User: An isoleucine near the end of the target chain lies where the binder's helices and strands converge. The target is a polymer-forming cytoskeletal protein from Archaeoglobus, and the design is a 67-residue minibinder.

Target: MMRIDRKNMVLSVKSGSVVTKNLRFDGTVVAGIDCSFLGSIEAKEVNLGRGCVVGGVIRAEEVTVGAYSNFNEIEAEDVVVLAGCKGKRITAKSDVRVAKNCEIDEIRAGNRLLIEGNSKIGKMEARKIIAYG

Starting design: MKKLKIESLEQLVREMKKALENKEKVELDLDPLRKDGKYRVVVTVIQSNGGVSVSARLERRRKKKSQ

Backbone model:
């Protein structure tokens, strides 16, 4: 179930929701816990709660992926991936931060990439890499 | 936070593995290896029980051919 706060341009997706269609919102998308998105998400900002699954591409300026989530591809300016996530590809124009225990096949960051310990990253590229175990 | 300009792939692998294993924070500036964008620096990190594996390579950035 979705609600829109038109004053602040926030689209909220209730915890446990299954969204079967592509989601496009000219503002901030905030998803609760355990949401499933079968298609893509396009917004200015995307904030996913814990345990979300996104089958399509996430496109935004800012993306935050809650812990223990699964995603396919993220295209953004800045990306934060919280602990225990799994995904195929991140392409960010600027910064990417990856918390611990993540498994990501490929990360391309235009500026900085921060990686924390106990992660598996198949390929990563950045101008600066910050490693923290 | 320790900040290093990385001049070789050997240095990159050594410093990243050290930081991840020792729970230290290091910033690795890869611009010297990128040669003003002529190269990409591709890094792989695999962390498993008891160890951290880091490898790195240079790839010459290719022009995309229009067809």
């Amino acid at each position: 179930m979705m609600r829109i706060d038109r004053k602040n341009m926030v689209l909220s997706v209730k915890s446990g929701s299954v969204v079967t269609k592509n989601l496009r919102f000219d503002g901030t998308v905030v998803a609760g816990i355990d949401c499933s998105f079968l298609g893509s998400i396009e917004a200015k900002e995307v904030n996913l709660g814990r345990g979300c699954v996104v089958g399509g591409v996430i496109r935004a300026e800012e993306v935050t992926v809650g812990a223990y989530s699964n995603f396919n591809e993220i295209e953004a300016e800045d990306v934060v991936v919280l602990a225990g996530c799994k995904g195929k590809r991140i392409t960010a124009k600027s910064d990417v931060r990856v918390a611990k225990n993540c498994e990501i096949d490929e990360i391309r960051a235009g500026n900085r990439l921060l990686i924390e310990g106990n992660s598996k990253i198949g390929k990563m590229e950045a101008r600066k890499i910050i490693a923290y175990g | 936070m320790k900040k290093l300009k990385i001049e070789s792939l050997e240095q990159l692998v050594r410093e990243m593995k050290k930081a991840l294993e020792n729970k230290e924070k290091v910033e690795l500036d890869l611009d010297p290896l990128r040669k003003d964008g002529k190269y990409r620096v591709v890094v792989t990190v695999i962390q498993s029980n008891g160890g951290v594996s880091v490898s790195a390579r240079l790839e010459r950035r290719r022009k995309k051919k229009s067809q």

How do they fit together?

Reply: That isoleucine is Ile129, touched by the binder's Met16, Leu30 and Val43. Binder strand 2 pairs with the target backbone at Ile129 and Ala131, and strand 3 at Ser119, Ile121 and Met124. Residues numbered above 100 always belong to the target, and the others named here to the binder. All structures and shifts in binding are computed, with no measurement to confirm them.

User: What does p.Leu20Phe/p.Val41His do?

Reply: Leu20 in helix 1 rests against the target's Ala131, while Val41 in strand 3 grazes Met124 and Glu125. The mutant ranks far worse than the start, which remains the working design. No reliable binding arrangement emerges, so contacts cannot show which substitution is responsible.

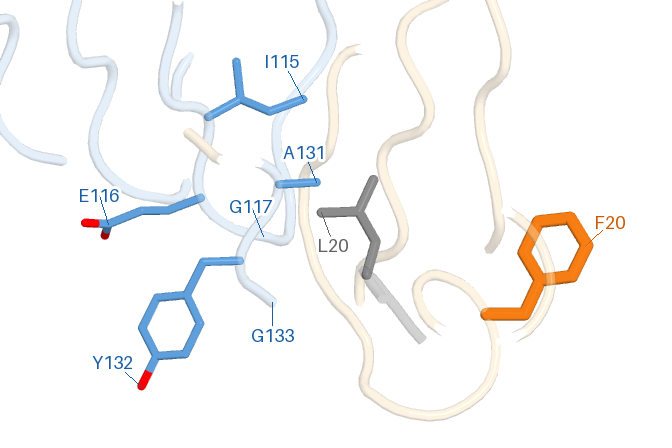
The p.Leu20Phe substitution, overlaid on the earlier design's pose near Ile115, Ala131 and Tyr132, with the old side chain gray, the new one orange and target residues blue. The close-ups each come from a single predicted structure, whose polar contacts are dashed; some don't hold up in repeat predictions, and the text doesn't count them.

User: What about p.Lys25Thr/p.Leu30Val?

Reply: Lys25 in strand 2 lies against Ile130 and Tyr132. Leu30 in helix 2 touches Arg127 and Ile129 and shares a backbone hydrogen bond with Arg127. The pair is predicted to diminish binding sharply and is dropped. Thr25 loses Ile130 and Val30 loses Ile129, although Glu24 gains a backbone bond to Gly133. The shorter valine may leave Ile129 poorly covered, but its effect is not isolated.

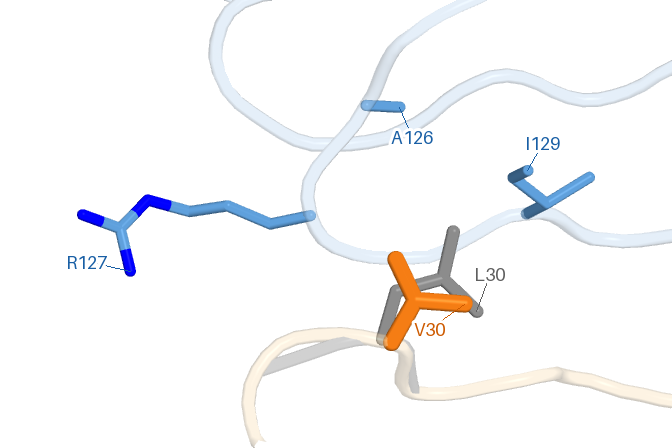
The p.Leu30Val substitution beside the target's Ala126, Arg127 and Ile129.

User: How does p.Lys23Gly/p.Ser48Asp fare?

Reply: Both sit in binder loops, where Lys23 touches Gly133 and Ser48 has no lasting target contact. This mutant ranks better and becomes the working design. Gly23 only brushes Tyr132 and Gly133, Asp48 skims Asn118, and Ile46 now meets Lys120. Glycine may ease the turn, or removing positive charge and adding negative charge may suit a site rich in lysine and arginine. Neither substitution can take the credit alone.

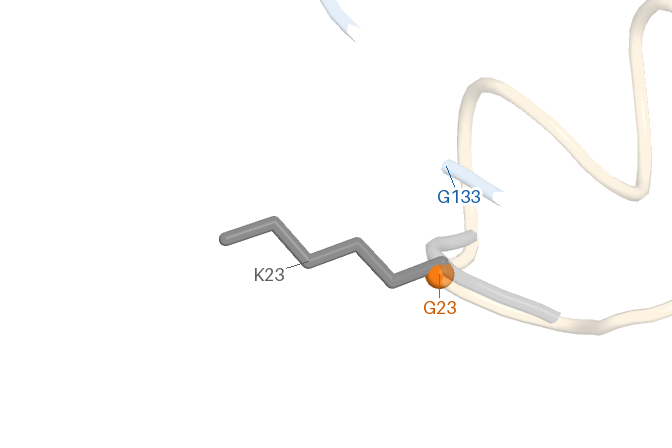
The p.Lys23Gly substitution next to the target's Gly133.

User: And p.Thr44Ser?

Reply: Thr44 in strand 3 presses against Gly122 and hydrogen-bonds to its backbone. Serine is superior by the score and is carried forward. It keeps the hydrogen bond without the packing, and Met16 gains contact with Met124. Removing threonine's methyl group may let the chains settle together while preserving the hydroxyl.

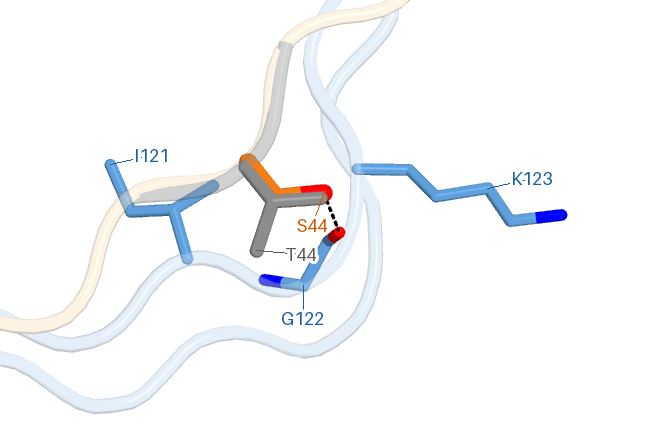
The p.Thr44Ser substitution alongside the target's Ile121, Gly122 and Lys123.

User: What happens with p.Met16His/p.Glu27Asp?

Reply: Met16 in helix 1 covers Met124 and Ile129. Glu27 in strand 2 lies along Lys128 and Ile130, forming a salt bridge with the lysine. The mutant is far inferior by the score, so the working design stands. Its placement on the target is too uncertain to assign contacts. Polar histidine may suit that hydrophobic patch poorly, though the shorter acid could also be responsible.

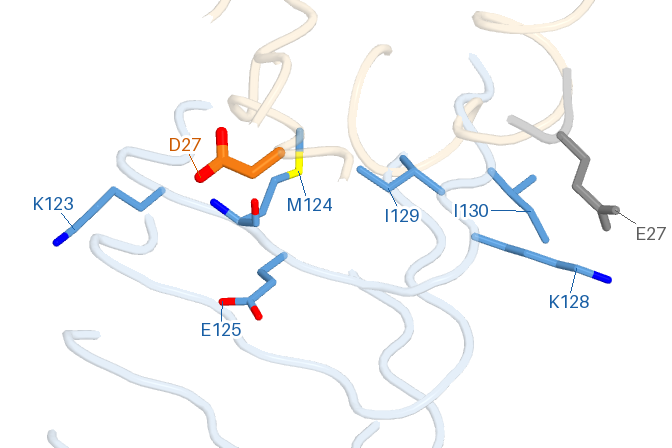
The p.Glu27Asp substitution, overlaid on the earlier design's pose near the target's Lys128, Ile129 and Ile130.

User: What does p.Leu20Pro/p.Glu27Asp give?

Reply: Leu20 touches Ala131, and Glu27 pairs with Lys128 beside Ile130. A large drop in binding is predicted, and neither substitution is kept. Again there is no dependable model of the complex. Proline lacks a backbone amide hydrogen and could disturb helix 1, but its effect is mixed with the aspartate's.

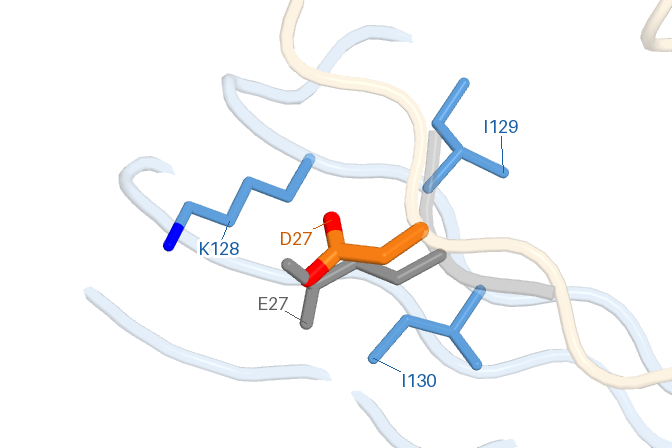
The p.Glu27Asp substitution with the target's Lys128, Ile129 and Ile130.

User: And p.Glu27Asp alone?

Reply: Glu27 reaches both Lys128 and Ile130 in the working design. The single mutant ranks far worse and is set aside. Asp27 still touches Ile130 but loses both the packing and the salt bridge with Lys128. Since the charge is unchanged, reach probably matters, aspartate being one methylene shorter. This substitution could by itself account for the previous two outcomes.

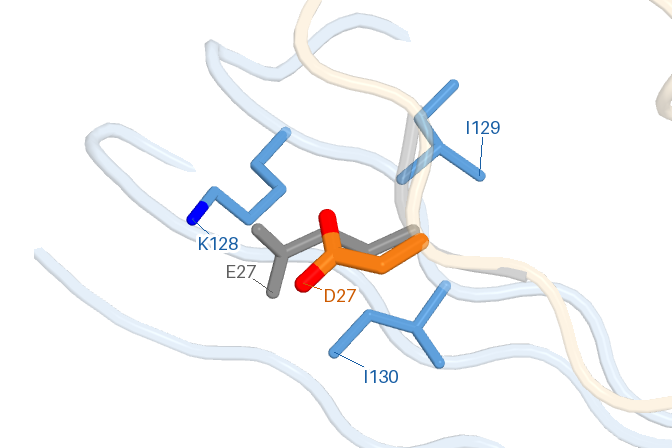
The p.Glu27Asp substitution opposite the target strand carrying Lys128, Ile129 and Ile130.

User: How about p.Leu20Thr/p.Val41Met?

Reply: Leu20 sits on Ala131, and Val41 lies at the fringe of Met124 and Glu125. Together the substitutions are predicted to diminish binding greatly, leaving the working design in place. The mutant cannot be positioned with confidence, so contacts offer no explanation. Threonine's low preference for helices and methionine's extra length are both possible causes.

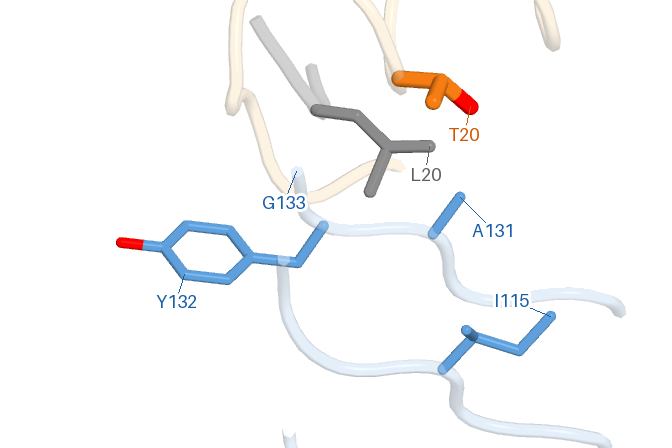
The p.Leu20Thr substitution near the target's Ile115, Ala131 and Tyr132.

User: What comes of p.Leu20Phe/p.Lys25Ile?

Reply: Leu20 contacts Ala131, while Lys25 spans Ile130 and Tyr132. The mutant ranks about the same and is not adopted. Phe20 spreads across Ile115, Gly117, Ala131, Tyr132 and Gly133, but Ile25 retains only Tyr132, and Glu27 loses its salt bridge. Gains and losses may cancel. Phenylalanine's acceptance here casts suspicion on His41 in the first mutant, although the backgrounds differ.

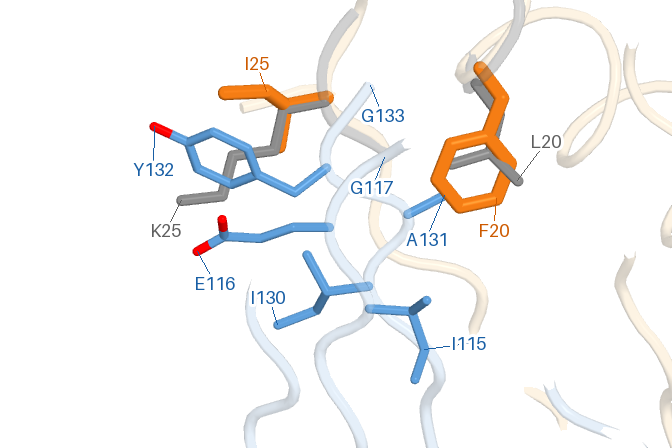
The p.Leu20Phe/p.Lys25Ile substitutions among the target's Ile115, Ile130, Ala131 and Tyr132.

User: What about p.Glu24Thr/p.Val45Tyr?

Reply: Glu24, in a loop, has a backbone bond to Gly133. Val45 in strand 3 has one to Ile121 and nestles against Ile121 and Met124. The pair is predicted to boost binding, and both substitutions enter the working design.

Those contacts all persist. Tyr45 also reaches Ile115 and Ser119 and hydrogen-bonds to the backbone of Glu116, Asn118 and Ser119. Elsewhere, Val42 gains Glu125 and Arg34 stops leaning on Arg127. Tyrosine plausibly suits this spot because its ring covers hydrophobic side chains while its hydroxyl meets polar backbone groups, though a contribution from Thr24 cannot be excluded.

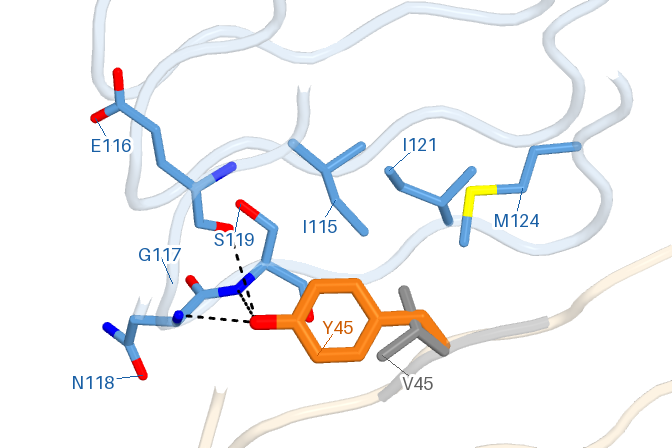
The p.Val45Tyr substitution amid the target's Ile115, Glu116, Asn118, Ser119, Ile121 and Met124.

User: How does p.Leu20Trp/p.Glu27Trp compare?

Reply: It replaces the leucine on Ala131 and the glutamate paired with Lys128. By the score it is far inferior, and it is discarded. Trp20 touches Gly133 instead of Ala131, and Trp27 covers Lys128 and Ile130 without a salt bridge. Asp31 now pairs with Lys128 and Arg34 returns to Arg127, but Val43 leaves Ile129, and the bonds from Thr24 to Gly133 and Tyr45 to Glu116 disappear. The bulky rings may shift the binder.

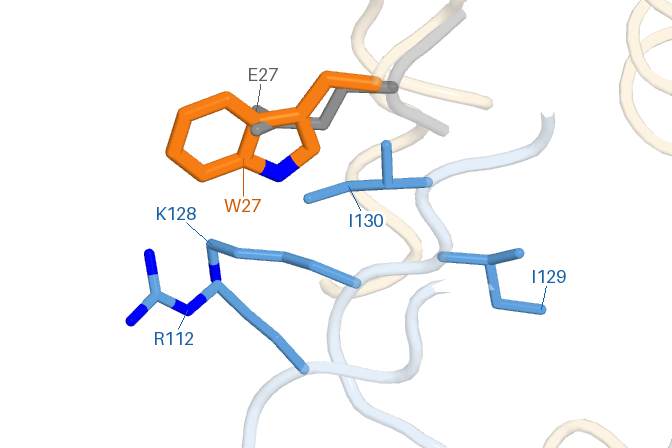
The p.Glu27Trp substitution near the target's Arg112, Lys128 and Ile130.

User: What does p.Lys25Gln do?

Reply: Lys25 lies across Ile130 and Tyr132. Predicted binding is essentially unchanged, and the working design keeps lysine. Gln25 touches only Tyr132, as threonine and isoleucine do here. Neither the positive charge nor this contact with Ile130 seems essential, which points toward Val30 as the likelier problem in p.Lys25Thr/p.Leu30Val.

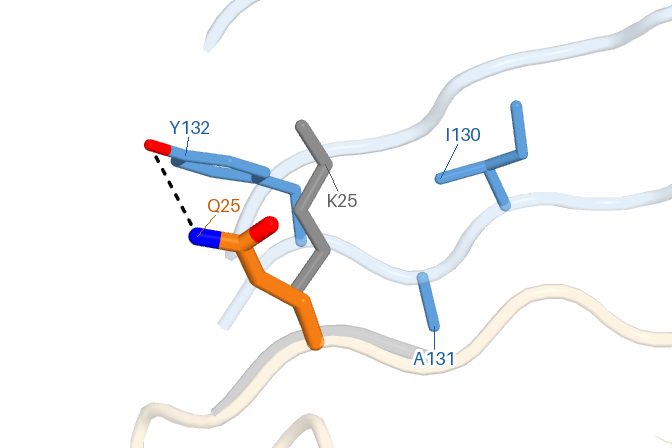
The p.Lys25Gln substitution beside the target's Ile130, Ala131 and Tyr132.

User: And p.Glu27Trp/p.Gln47Leu?

Reply: Glu27 bridges to Lys128. Gln47 in strand 3 touches Gly117 and Asn118 and bonds to the backbone of Asn118 and Ser119. This mutant ranks far worse and is not kept. Trp27 again lies on Lys128 and Ile130, while Leu47 merely rests against Asn118. Asp31 picks up Lys128 and Arg34 meets Arg127, but Asp29 loses Lys128 and Val42 loses Glu125. Lost polar interactions at either substituted position could explain the outcome.

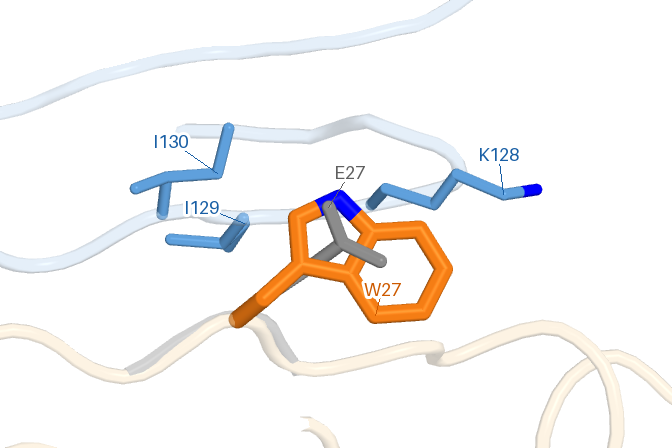
The p.Glu27Trp substitution facing the target's Lys128, Ile129 and Ile130.

User: What happens with p.Asp29His/p.Val43Phe?

Reply: Asp29 in strand 2 touches Lys128. Val43 in strand 3 sits against Met124 and Ile129, with a backbone bond to Met124. The pair is predicted to diminish binding steeply, so the working design holds. Both new residues keep those contacts, Ser44 closes on Gly122, and Arg61 pairs with Glu125. However, Met16 loses Met124, Thr24 its bond to Gly133, and Glu27 its packing against Lys128. Phenylalanine may crowd an already filled space.

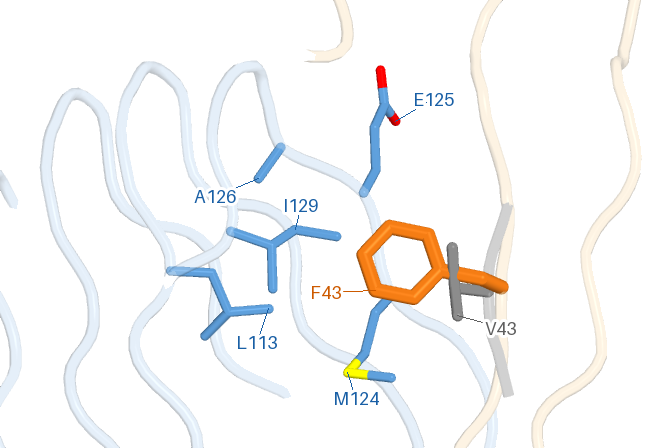
The p.Val43Phe substitution near the target's Leu113, Met124 and Ile129.

User: How does p.Val41Glu fare?

Reply: Val41 makes only glancing contact with Met124 and Glu125. Glutamate is far inferior by the score, and valine stays. Glu41 brushes the same residues and Ala126. Arg34 moves away from Arg127 to pair with Glu125, which Val42 no longer touches. The contacts do not readily explain so large a change, but a charged group may be poorly accommodated in this part of the binder's fold.

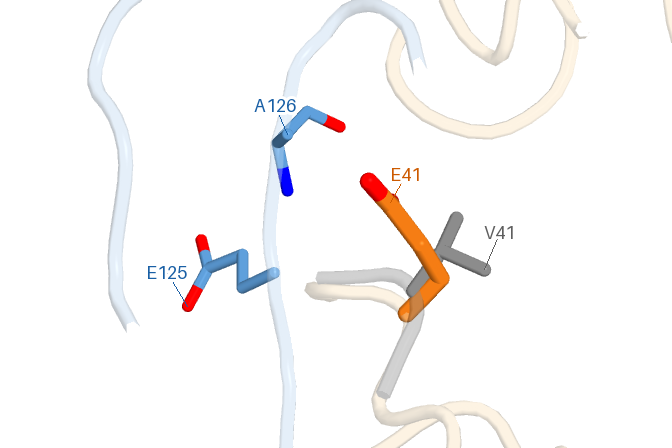
The p.Val41Glu substitution next to the target's Glu125 and Ala126.

User: What about p.Thr24Met/p.Leu30Trp?

Reply: Thr24 bonds through its backbone to Gly133, and Leu30 does so to Arg127 while touching Arg127 and Ile129. The mutant ranks far worse and is dropped. These contacts survive, and Trp30 adds Glu125 and Ala126, including a hydrogen bond to the Ala126 backbone. Yet Val43 loses Ile129 and Tyr45 loses its bond to Glu116. Leucine may be the size that fits, with valine too short and tryptophan too large, although neither is tested alone.

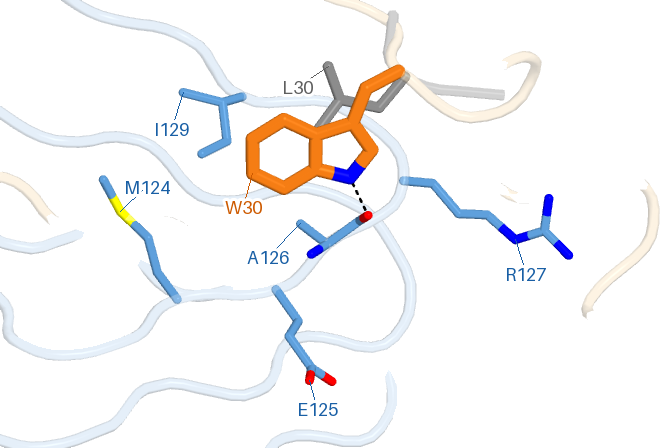
The p.Leu30Trp substitution among the target's Glu125, Ala126, Arg127 and Ile129.

User: And p.Val41Asn?

Reply: Val41 only skims Met124 and Glu125. Asparagine is predicted to diminish binding greatly and is not adopted. Asn41 makes faint contact with those residues and Ala126, while Val42 loses Glu125 and Tyr45 its bond to Glu116. Charge alone therefore cannot explain this position. Valine, small, hydrophobic and branched near the backbone, probably supports strand 3 in a way that histidine, methionine, glutamate and asparagine do not.

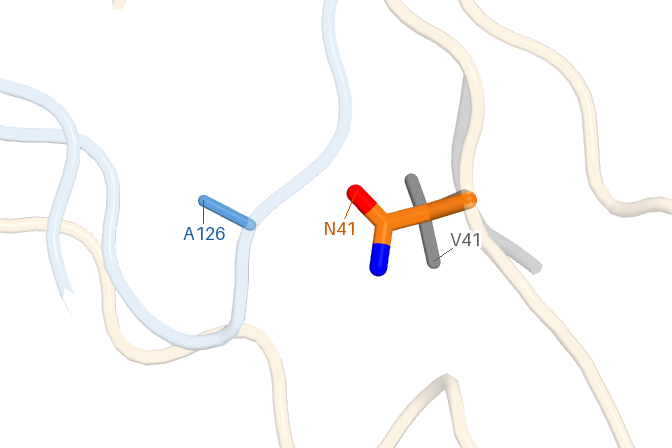
The p.Val41Asn substitution beside the target's Ala126.

User: Which design is best overall?

Reply: The working design carrying p.Lys23Gly/p.Glu24Thr/p.Thr44Ser/p.Val45Tyr/p.Ser48Asp. It ranks far better than the start, and its interface is predicted with confidence.

Final design: MKKLKIESLEQLVREMKKALENGTKVELDLDPLRKDGKYRVVVSYIQDNGGVSVSARLERRRKKKSQ

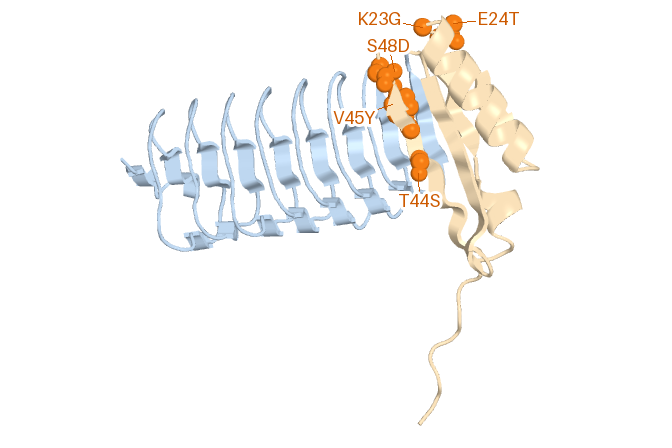
The whole final complex, with the target pale blue, the binder pale orange and side chains that differ from the start as orange spheres.

User: What does this target want from a binder?

Reply: The predictions favor backbone pairing through binder strands 2 and 3, with medium-sized hydrophobic side chains at 16, 30 and 43 covering the target's Met124 and Ile129. They favor glutamate at 27, long enough to reach Lys128, serine over threonine at 44, and valine at 41 despite its slight contact. Tyr45 reaching toward the target loop is favored together with Thr24, as is Gly23 together with Asp48.

Position 25 appears tolerant, and position 20 can take leucine or, in one pairing, phenylalanine. The predictions argue against a shorter acid at 27 and polar residues at 41. Less certainly, because the evidence comes from paired substitutions, they also disfavor large rings at 27, 30 or 43 and giving up Gln47's hydrogen bonds. Extra contact at one position can come at the cost of the fit elsewhere.